Engineer: A methionine flanked by glycines marks this site on a PTS EIIB type-2 domain-containing protein from Bacilli.

The target sequence is: MNILTVCGMGSGSSLILKMNVDEILEAEGRDAEVEACDIGSVGAHSADLILATRDFKDPLEEYSVDKIFLGNVVDKVAIKKELDKYFEGKGN

The starting antibody Fv is: VH: EVQLVESGAEVKKPGSSVKVSCKASGYDFITGVMHWVRQAPGQGLEWMGGILPYIDKTYYAQKFQGRVTITADESTSTAYMELSSLRSEDTAVYYCAREDINTGPGLYVWGQGTTVTVSS VL: QSALTQPASVSGSLGQSVTISCTGTSSDIKGYNYVSWYQQHPGKAPNLMIYENKRASGVSNRFSGSKSGNTASLTISGLQAEDEADYYCSSFAGFIGWVFGGGTKLTVL

Predicted complex (target, then binder):
């Protein structure tokens, strides 16, 4: 499965998300590829799941990919909770 | 209260370097991007680069690549911008400005500016 | 490097509305790429007024941002004397960095 972490340029929030998601997935033994990009590059990627901060909800609405929106990119507990919820819904 | 306080004005000769500091208070230093923006007299704003200490990531505008070095000292909550091989065209006010990693894109807090004058 | 184009100056009378435009290339302003807007009074640092299409904290509701096609707009209603300043748009286009427009001087008549 391919996961895309999305931010605005200059913020680095997609790189922080990628780092934290990679850590969570490794600790849970899940097999997924995580790639970070900026909002302008989303259309150039193939993804099954997008993670971003809530400010990106509207511009990401045009993509039919599953989405998780987060309030704080450094809150690993909250990120883990949303990922676990998503994977539970997938039967994984 | 979030504040950014920059170092004092500098007068430099062509060919030398300048290092401007930006001390932050009132926010979590490592979870924001500190940007550097300059403004030549009578001119517009020009982005130079930035640093995100949380992941030790530095960003440089192509125009300044090779002449600018941006660093941070987490223990003092201070960012630095060093510009080398100064020319008269580098005479400007140099601003630091902060972007929060959890909000939409914007330079939410600005330093007061550091005037750098390059003259022979 | 990408350029954002602004008019050099605009003017309006007290109590009127003005609109400042910011035009980029087709890929600079598309989609979520609303520009941010900064106000700068003489001798002062810029202040963030608008990010995306939202007002920064403490900014009067007289200020609003919008986008149509490749053009972002800052509209200031009910002009007041303190609105006389320089206004800059900025965009985070691609992976290149922040790009600023050339600035617009607003004169309040």

Analyst: All structures and effects here come from computation, not experiment. H: and L: mark the binder's heavy and light chains, each numbered sequentially; unprefixed residues are the target's.

Engineer: Is the first step, H:Asn102Tyr/L:Gly97Thr, tolerated without loss of affinity?

Analyst: Yes, predicted affinity even improves, making this the baseline. H:Tyr102 gives up hydrogen bonds to Asn72 and Val73, and L:Thr97 makes no steady contact. However, the pose shifts, adding hydrogen bonds from H:Tyr54 to Asn20 and H:Glu99 to Ser11, so the benefit may be indirect.

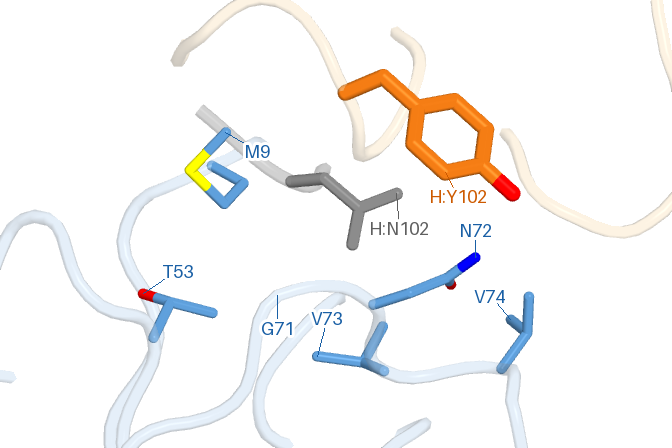
H:Asn102Tyr near Met9, Asn72 and Val74, with the old side chain gray, the new orange and target residues blue. Dashes in these pictures mark polar contacts in a single prediction; a bond that most other predictions lack is treated as absent in the text.

Engineer: Would H:Ile55Leu/L:Ile96Met/L:Trp98Tyr bind weaker than the baseline, or stronger?

Analyst: Weaker, by prediction, so it is dropped. H:Leu55 still covers Leu15, Ile16 and Met19, L:Met96 settles against Ser11 and Gly12, and L:Tyr98 still grazes Ser11. L:Phe95 loses its backbone hydrogen bond with Gly12, a possible cause.

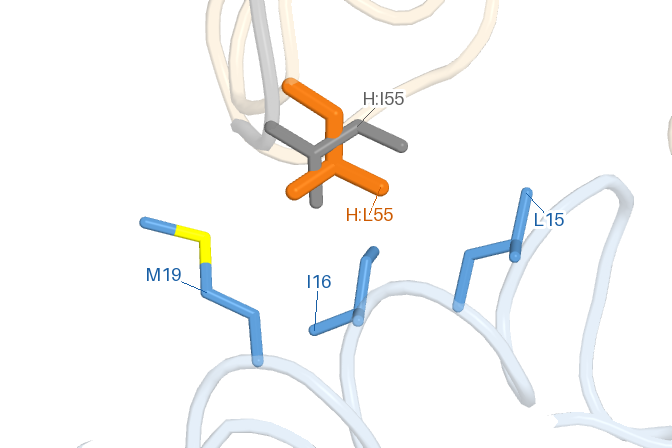
H:Ile55Leu beside Leu15, Ile16 and Met19.

Engineer: What is your best estimate for H:Tyr54Asn/L:Tyr34Lys: does it strengthen, weaken or preserve binding?

Analyst: Weakens, by this estimate; the baseline stays. The short H:Asn54 loses tyrosine's contacts with Ile16, Met19, Asn20 and Val74. L:Lys34 trades Gly8 and Phe56 for a salt bridge to Asp55, apparently insufficient compensation.

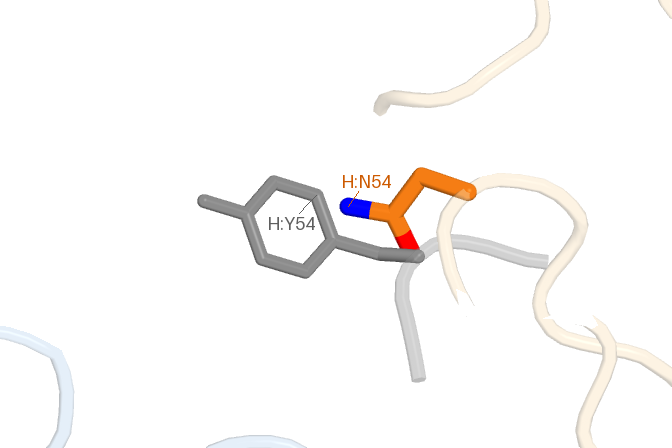
H:Tyr54Asn, with the old binder laid onto the new pose and no target residue near enough to draw.

Engineer: Is L:Tyr32Leu/L:Phe95Met tolerated?

Analyst: Yes, with predicted affinity about unchanged, though it isn't kept. L:Leu32 loses Ile39 and Pro59, while L:Met95 retains Leu15 but not the Gly12 bond. A new hydrogen bond from L:Trp98 to Ser11 may compensate.

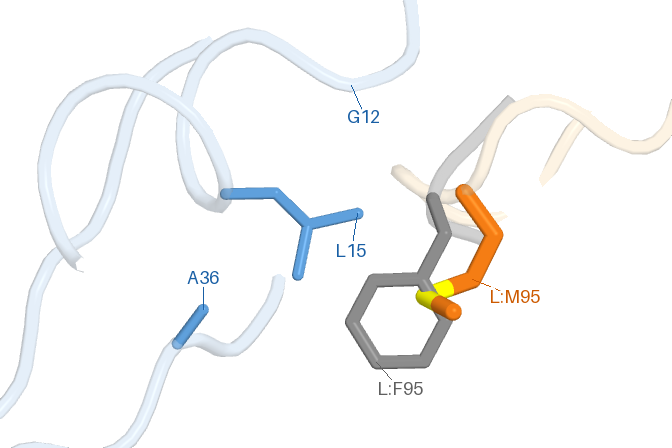
L:Phe95Met beside Gly12, Leu15 and Ala36.

Engineer: Would H:Val33Asn/H:Glu99Gln bind weaker or stronger?

Analyst: Probably neither; it is modelled as roughly equal, and the baseline stands. H:Gln99 exchanges hydrogen bonds to Ser11 for one to Gly10's backbone, while H:Asn33 picks up Ser11's backbone, plausibly an even trade.

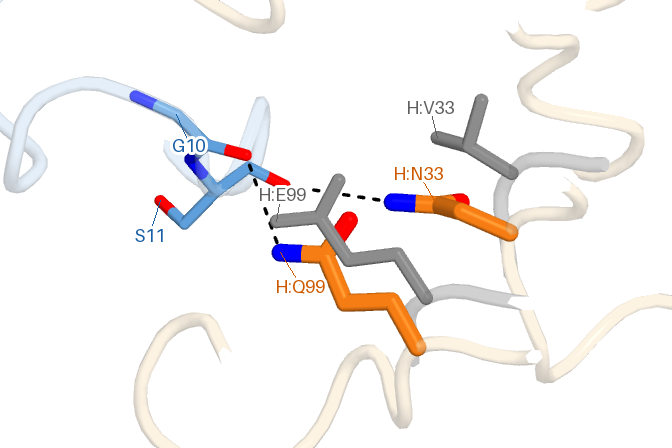
H:Glu99Gln and H:Val33Asn beside Gly10 and Ser11.

Engineer: Does H:Tyr102Asn/H:Gly104Arg/L:Trp98Tyr strengthen, weaken or preserve binding?

Analyst: Strengthens it greatly, by this estimate, giving a new baseline. In CDR-H3, H:Arg104 replaces glycine's backbone bond to Met9 with a salt bridge to Asp55 and packing against Phe56, which suits a long, positive side chain. The restored H:Asn102 only brushes Asn72 and Val73, and L:Tyr98 has no steady contact. The pose also shifts, bringing L:Asn33 and L:Phe92 against Met9, so no single replacement can take the credit.

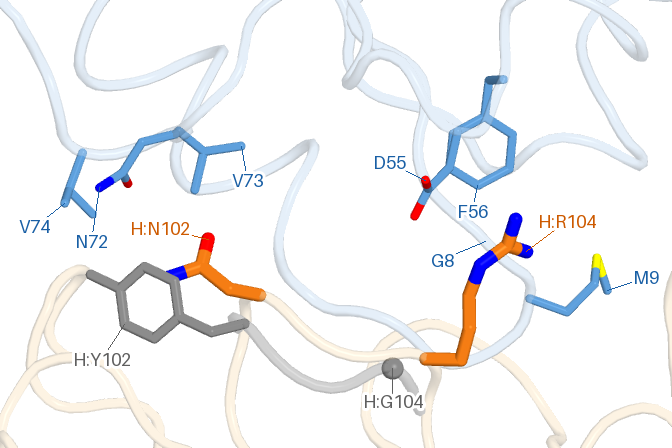
H:Gly104Arg and H:Tyr102Asn near Met9, Asp55, Phe56 and Asn72.

Engineer: Is H:Thr31Asn/H:Leu52Ile tolerated without losing affinity?

Analyst: Yes, computed affinity even rises, and this becomes the baseline. H:Asn31 loosens contact with Val74, H:Ile52 keeps Ile16, and H:Tyr59 gains Leu15. These small changes don't clearly explain the improvement.

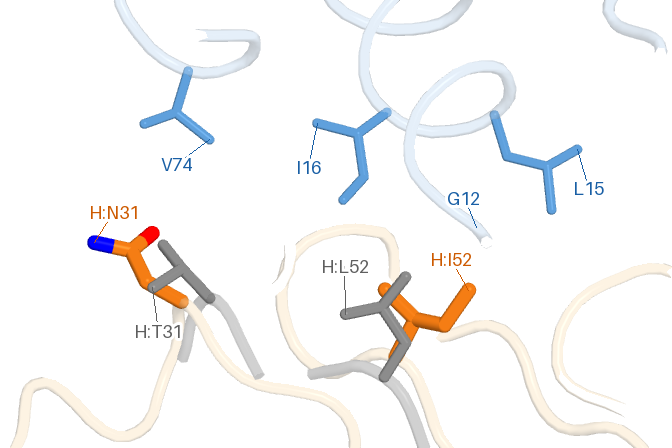
H:Leu52Ile and H:Thr31Asn near Leu15, Ile16 and Val74.

Engineer: Would H:Ile52Gly/H:Asn102His/L:Asn33Gly bind weaker or stronger?

Analyst: Most likely far weaker, by prediction, so it is discarded. In the baseline, H:Ile52 meets Ile16, L:Asn33 meets Met9, and H:Asn102 again hydrogen-bonds to Asn72 and Val73's backbone. The variant cannot be placed reliably, so its contacts are unknown.

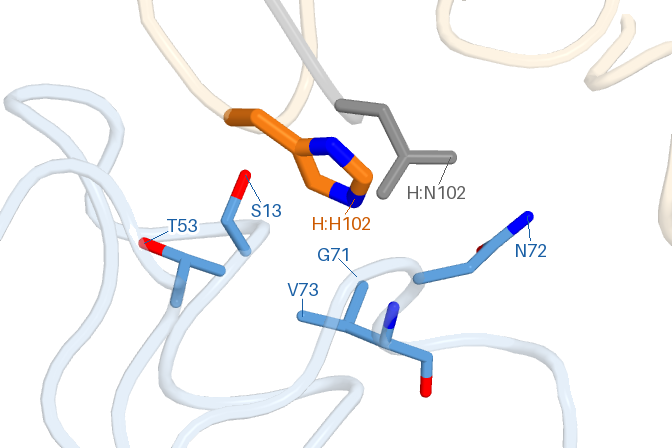
H:Asn102His near Ser13, Asn72 and Val73.

Engineer: What is your estimate for H:Ile55Met/H:Pro105Gln/L:Ile96Tyr?

Analyst: Predicted binding weakens sharply; the baseline holds. H:Met55 keeps its contacts and L:Tyr96 adds several, but H:Gln105 loses proline's fit against Gly10 and Ser11, and the Asp55 salt bridge disappears. Those losses seem to outweigh the additions.

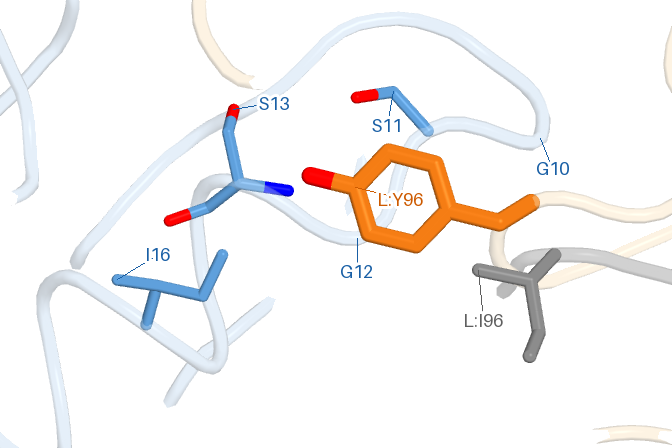
L:Ile96Tyr beside Gly10, Ser11, Gly12, Ser13 and Ile16.

Engineer: Is L:Phe92Ala/L:Ile96Met tolerated?

Analyst: No, much predicted affinity is lost, so neither stays. In CDR-L3, L:Ala92 retains Met9 but loses Gly10, while L:Met96 keeps its backbone bond to Gly10. H:Pro105 leaves Gly10 and Ser11, and the salt bridge breaks, suggesting the aromatic ring may help support CDR-H3.

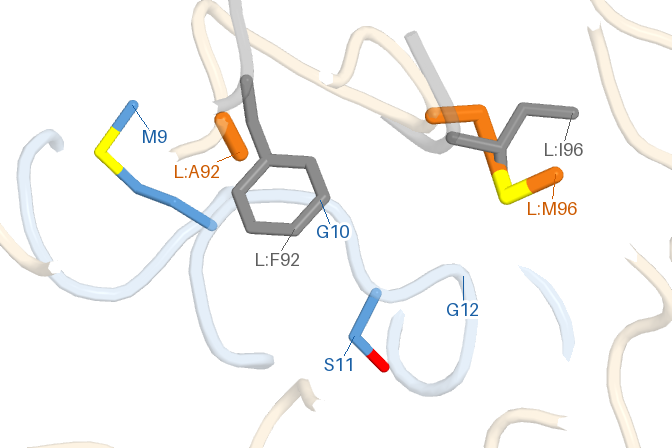
L:Ile96Met and L:Phe92Ala beside Met9, Gly10, Ser11 and Gly12.

Engineer: Would H:Ile101Val/L:Phe95Met bind weaker or stronger?

Analyst: Far weaker, as modelled, leaving the baseline unchanged. The shorter H:Val101 keeps Ile16 and Val73 but misses Val74, and H:Arg104 loses its salt bridge and Phe56 contact. L:Met95 touches the same residues as phenylalanine, so suspicion leans toward valine.

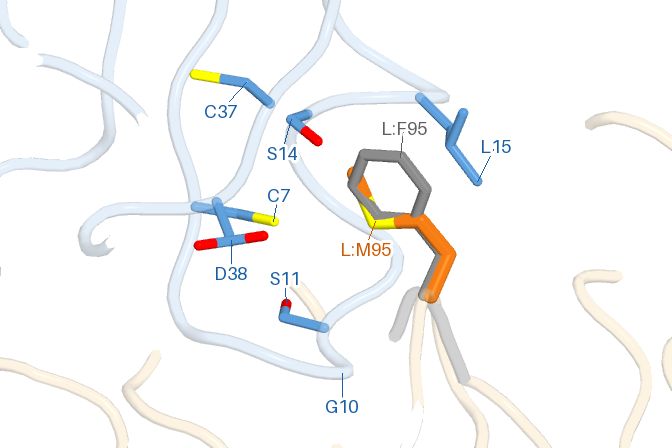
L:Phe95Met near Cys7, Leu15 and Cys37.

Engineer: Does H:Ile101Val/L:Ile96Met strengthen, weaken or preserve binding?

Analyst: Weakens it greatly, by this estimate, and it is set aside. L:Met96 preserves the Gly10 bond, but H:Val101 again misses Val74 and the salt bridge breaks. Isoleucine's extra carbon may matter, although neither step isolates it.

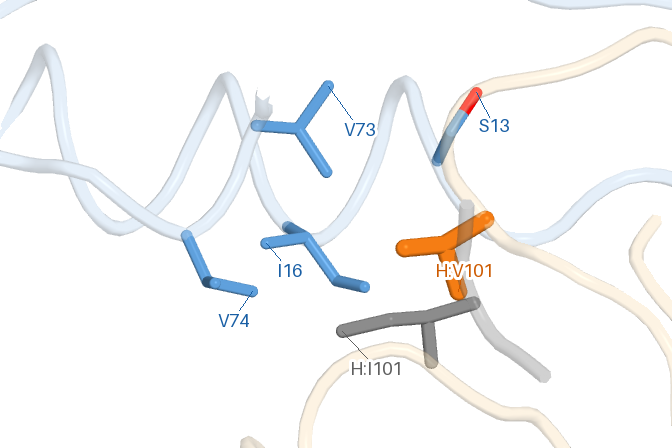
H:Ile101Val beside Ile16, Val73 and Val74.

Engineer: Can the binder take H:Tyr54Met/H:Arg104Phe/L:Phe92Leu without losing affinity?

Analyst: No, a large loss is predicted; the baseline remains. Uncharged H:Phe104 cannot pair with Asp55 and also leaves Phe56. H:Met54 keeps Ile16 and Met19 but loses Asn20 and Val74, while L:Leu92 moves from Met9 and Gly10 to Ser11 in a shifted pose.

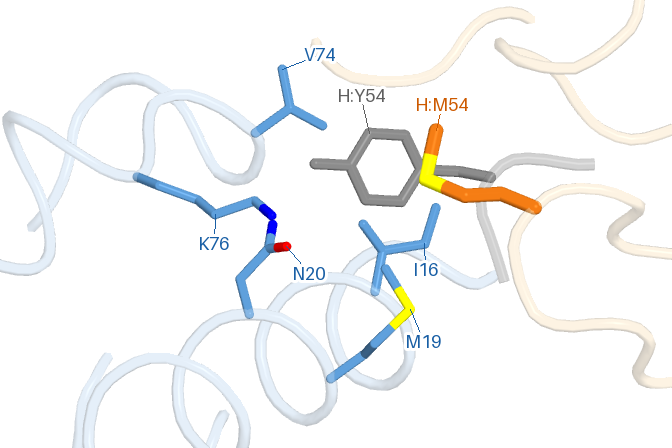
H:Tyr54Met near Ile16, Met19, Asn20 and Val74.

Engineer: Would H:Arg104Asn/L:Tyr32Val bind weaker or stronger?

Analyst: It is expected to bind far weaker, and isn't kept. The pose shifts, the short, neutral H:Asn104 merely grazes Asp55, and L:Val32 loses Ile39 and Pro59. Losing those two was tolerated with L:Tyr32Leu in an earlier baseline, which points tentatively to the missing arginine.

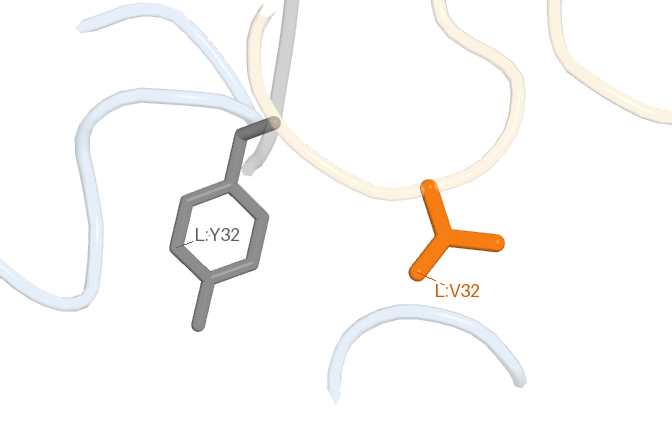
L:Tyr32Val, with the old binder overlaid on the new pose and no target residue within drawing range.

Engineer: What is your best estimate for H:Ile101Met/L:Asn33Tyr?

Analyst: Computed binding weakens greatly, so the baseline stands. H:Met101 keeps only Ile16, perhaps fitting Val73 and Val74 less well than branched isoleucine. L:Tyr33 adds Ile39 and Pro59, but the pose moves, taking H:Arg104 off Phe56 and H:Pro105 off Gly10 and Ser11.

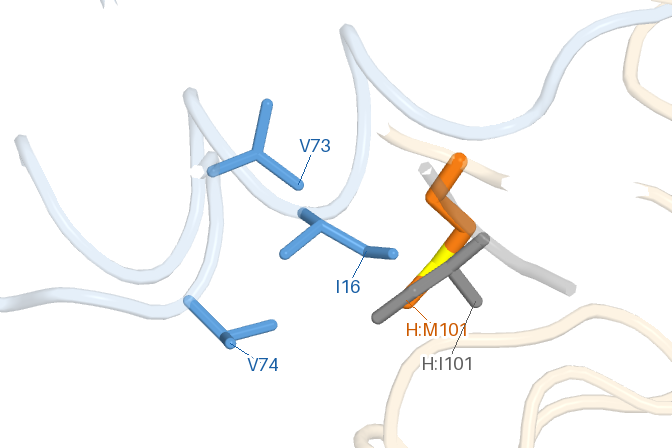
H:Ile101Met beside Ile16, Val73 and Val74.

Engineer: Which design comes out best overall?

Analyst: The one carrying H:Thr31Asn/H:Leu52Ile/H:Gly104Arg/L:Gly97Thr/L:Trp98Tyr, predicted to bind far better than the start, with a confidently modelled interface.

Its sequence is: VH: EVQLVESGAEVKKPGSSVKVSCKASGYDFINGVMHWVRQAPGQGLEWMGGIIPYIDKTYYAQKFQGRVTITADESTSTAYMELSSLRSEDTAVYYCAREDINTRPGLYVWGQGTTVTVSS VL: QSALTQPASVSGSLGQSVTISCTGTSSDIKGYNYVSWYQQHPGKAPNLMIYENKRASGVSNRFSGSKSGNTASLTISGLQAEDEADYYCSSFAGFITYVFGGGTKLTVL

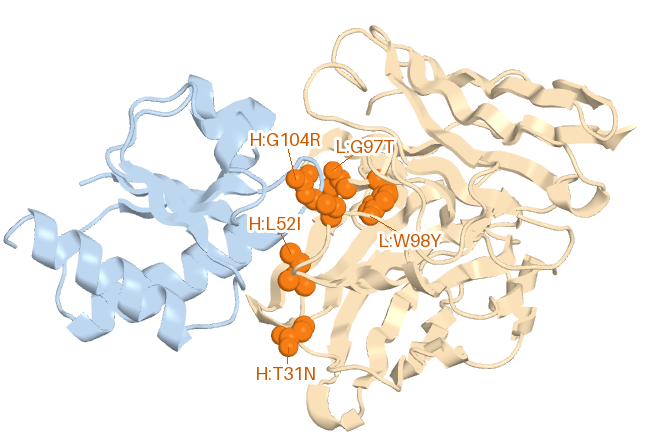
The final complex, target pale blue and binder pale orange, with side chains that differ from the start as orange spheres.

Engineer: What does this target want from a binder?

Analyst: The predictions favor a long, positive side chain, H:Arg104, at Asp55 and Phe56, and a branched hydrophobic one, H:Ile101, spanning Ile16, Val73 and Val74. Beside them, H:Asn102 supplies hydrogen bonds. The helix bearing Leu15, Ile16 and Met19 suits nonpolar H:Ile52 and H:Ile55, with H:Tyr54 both packing and bonding to Asn20. The Met9 loop suits compact H:Pro105 and aromatic L:Phe92.

They disfavor shrinking these side chains, removing the arginine's charge, or adding bulk that gains contacts while displacing CDR-H3. Since every step combines replacements, each preference remains an inference.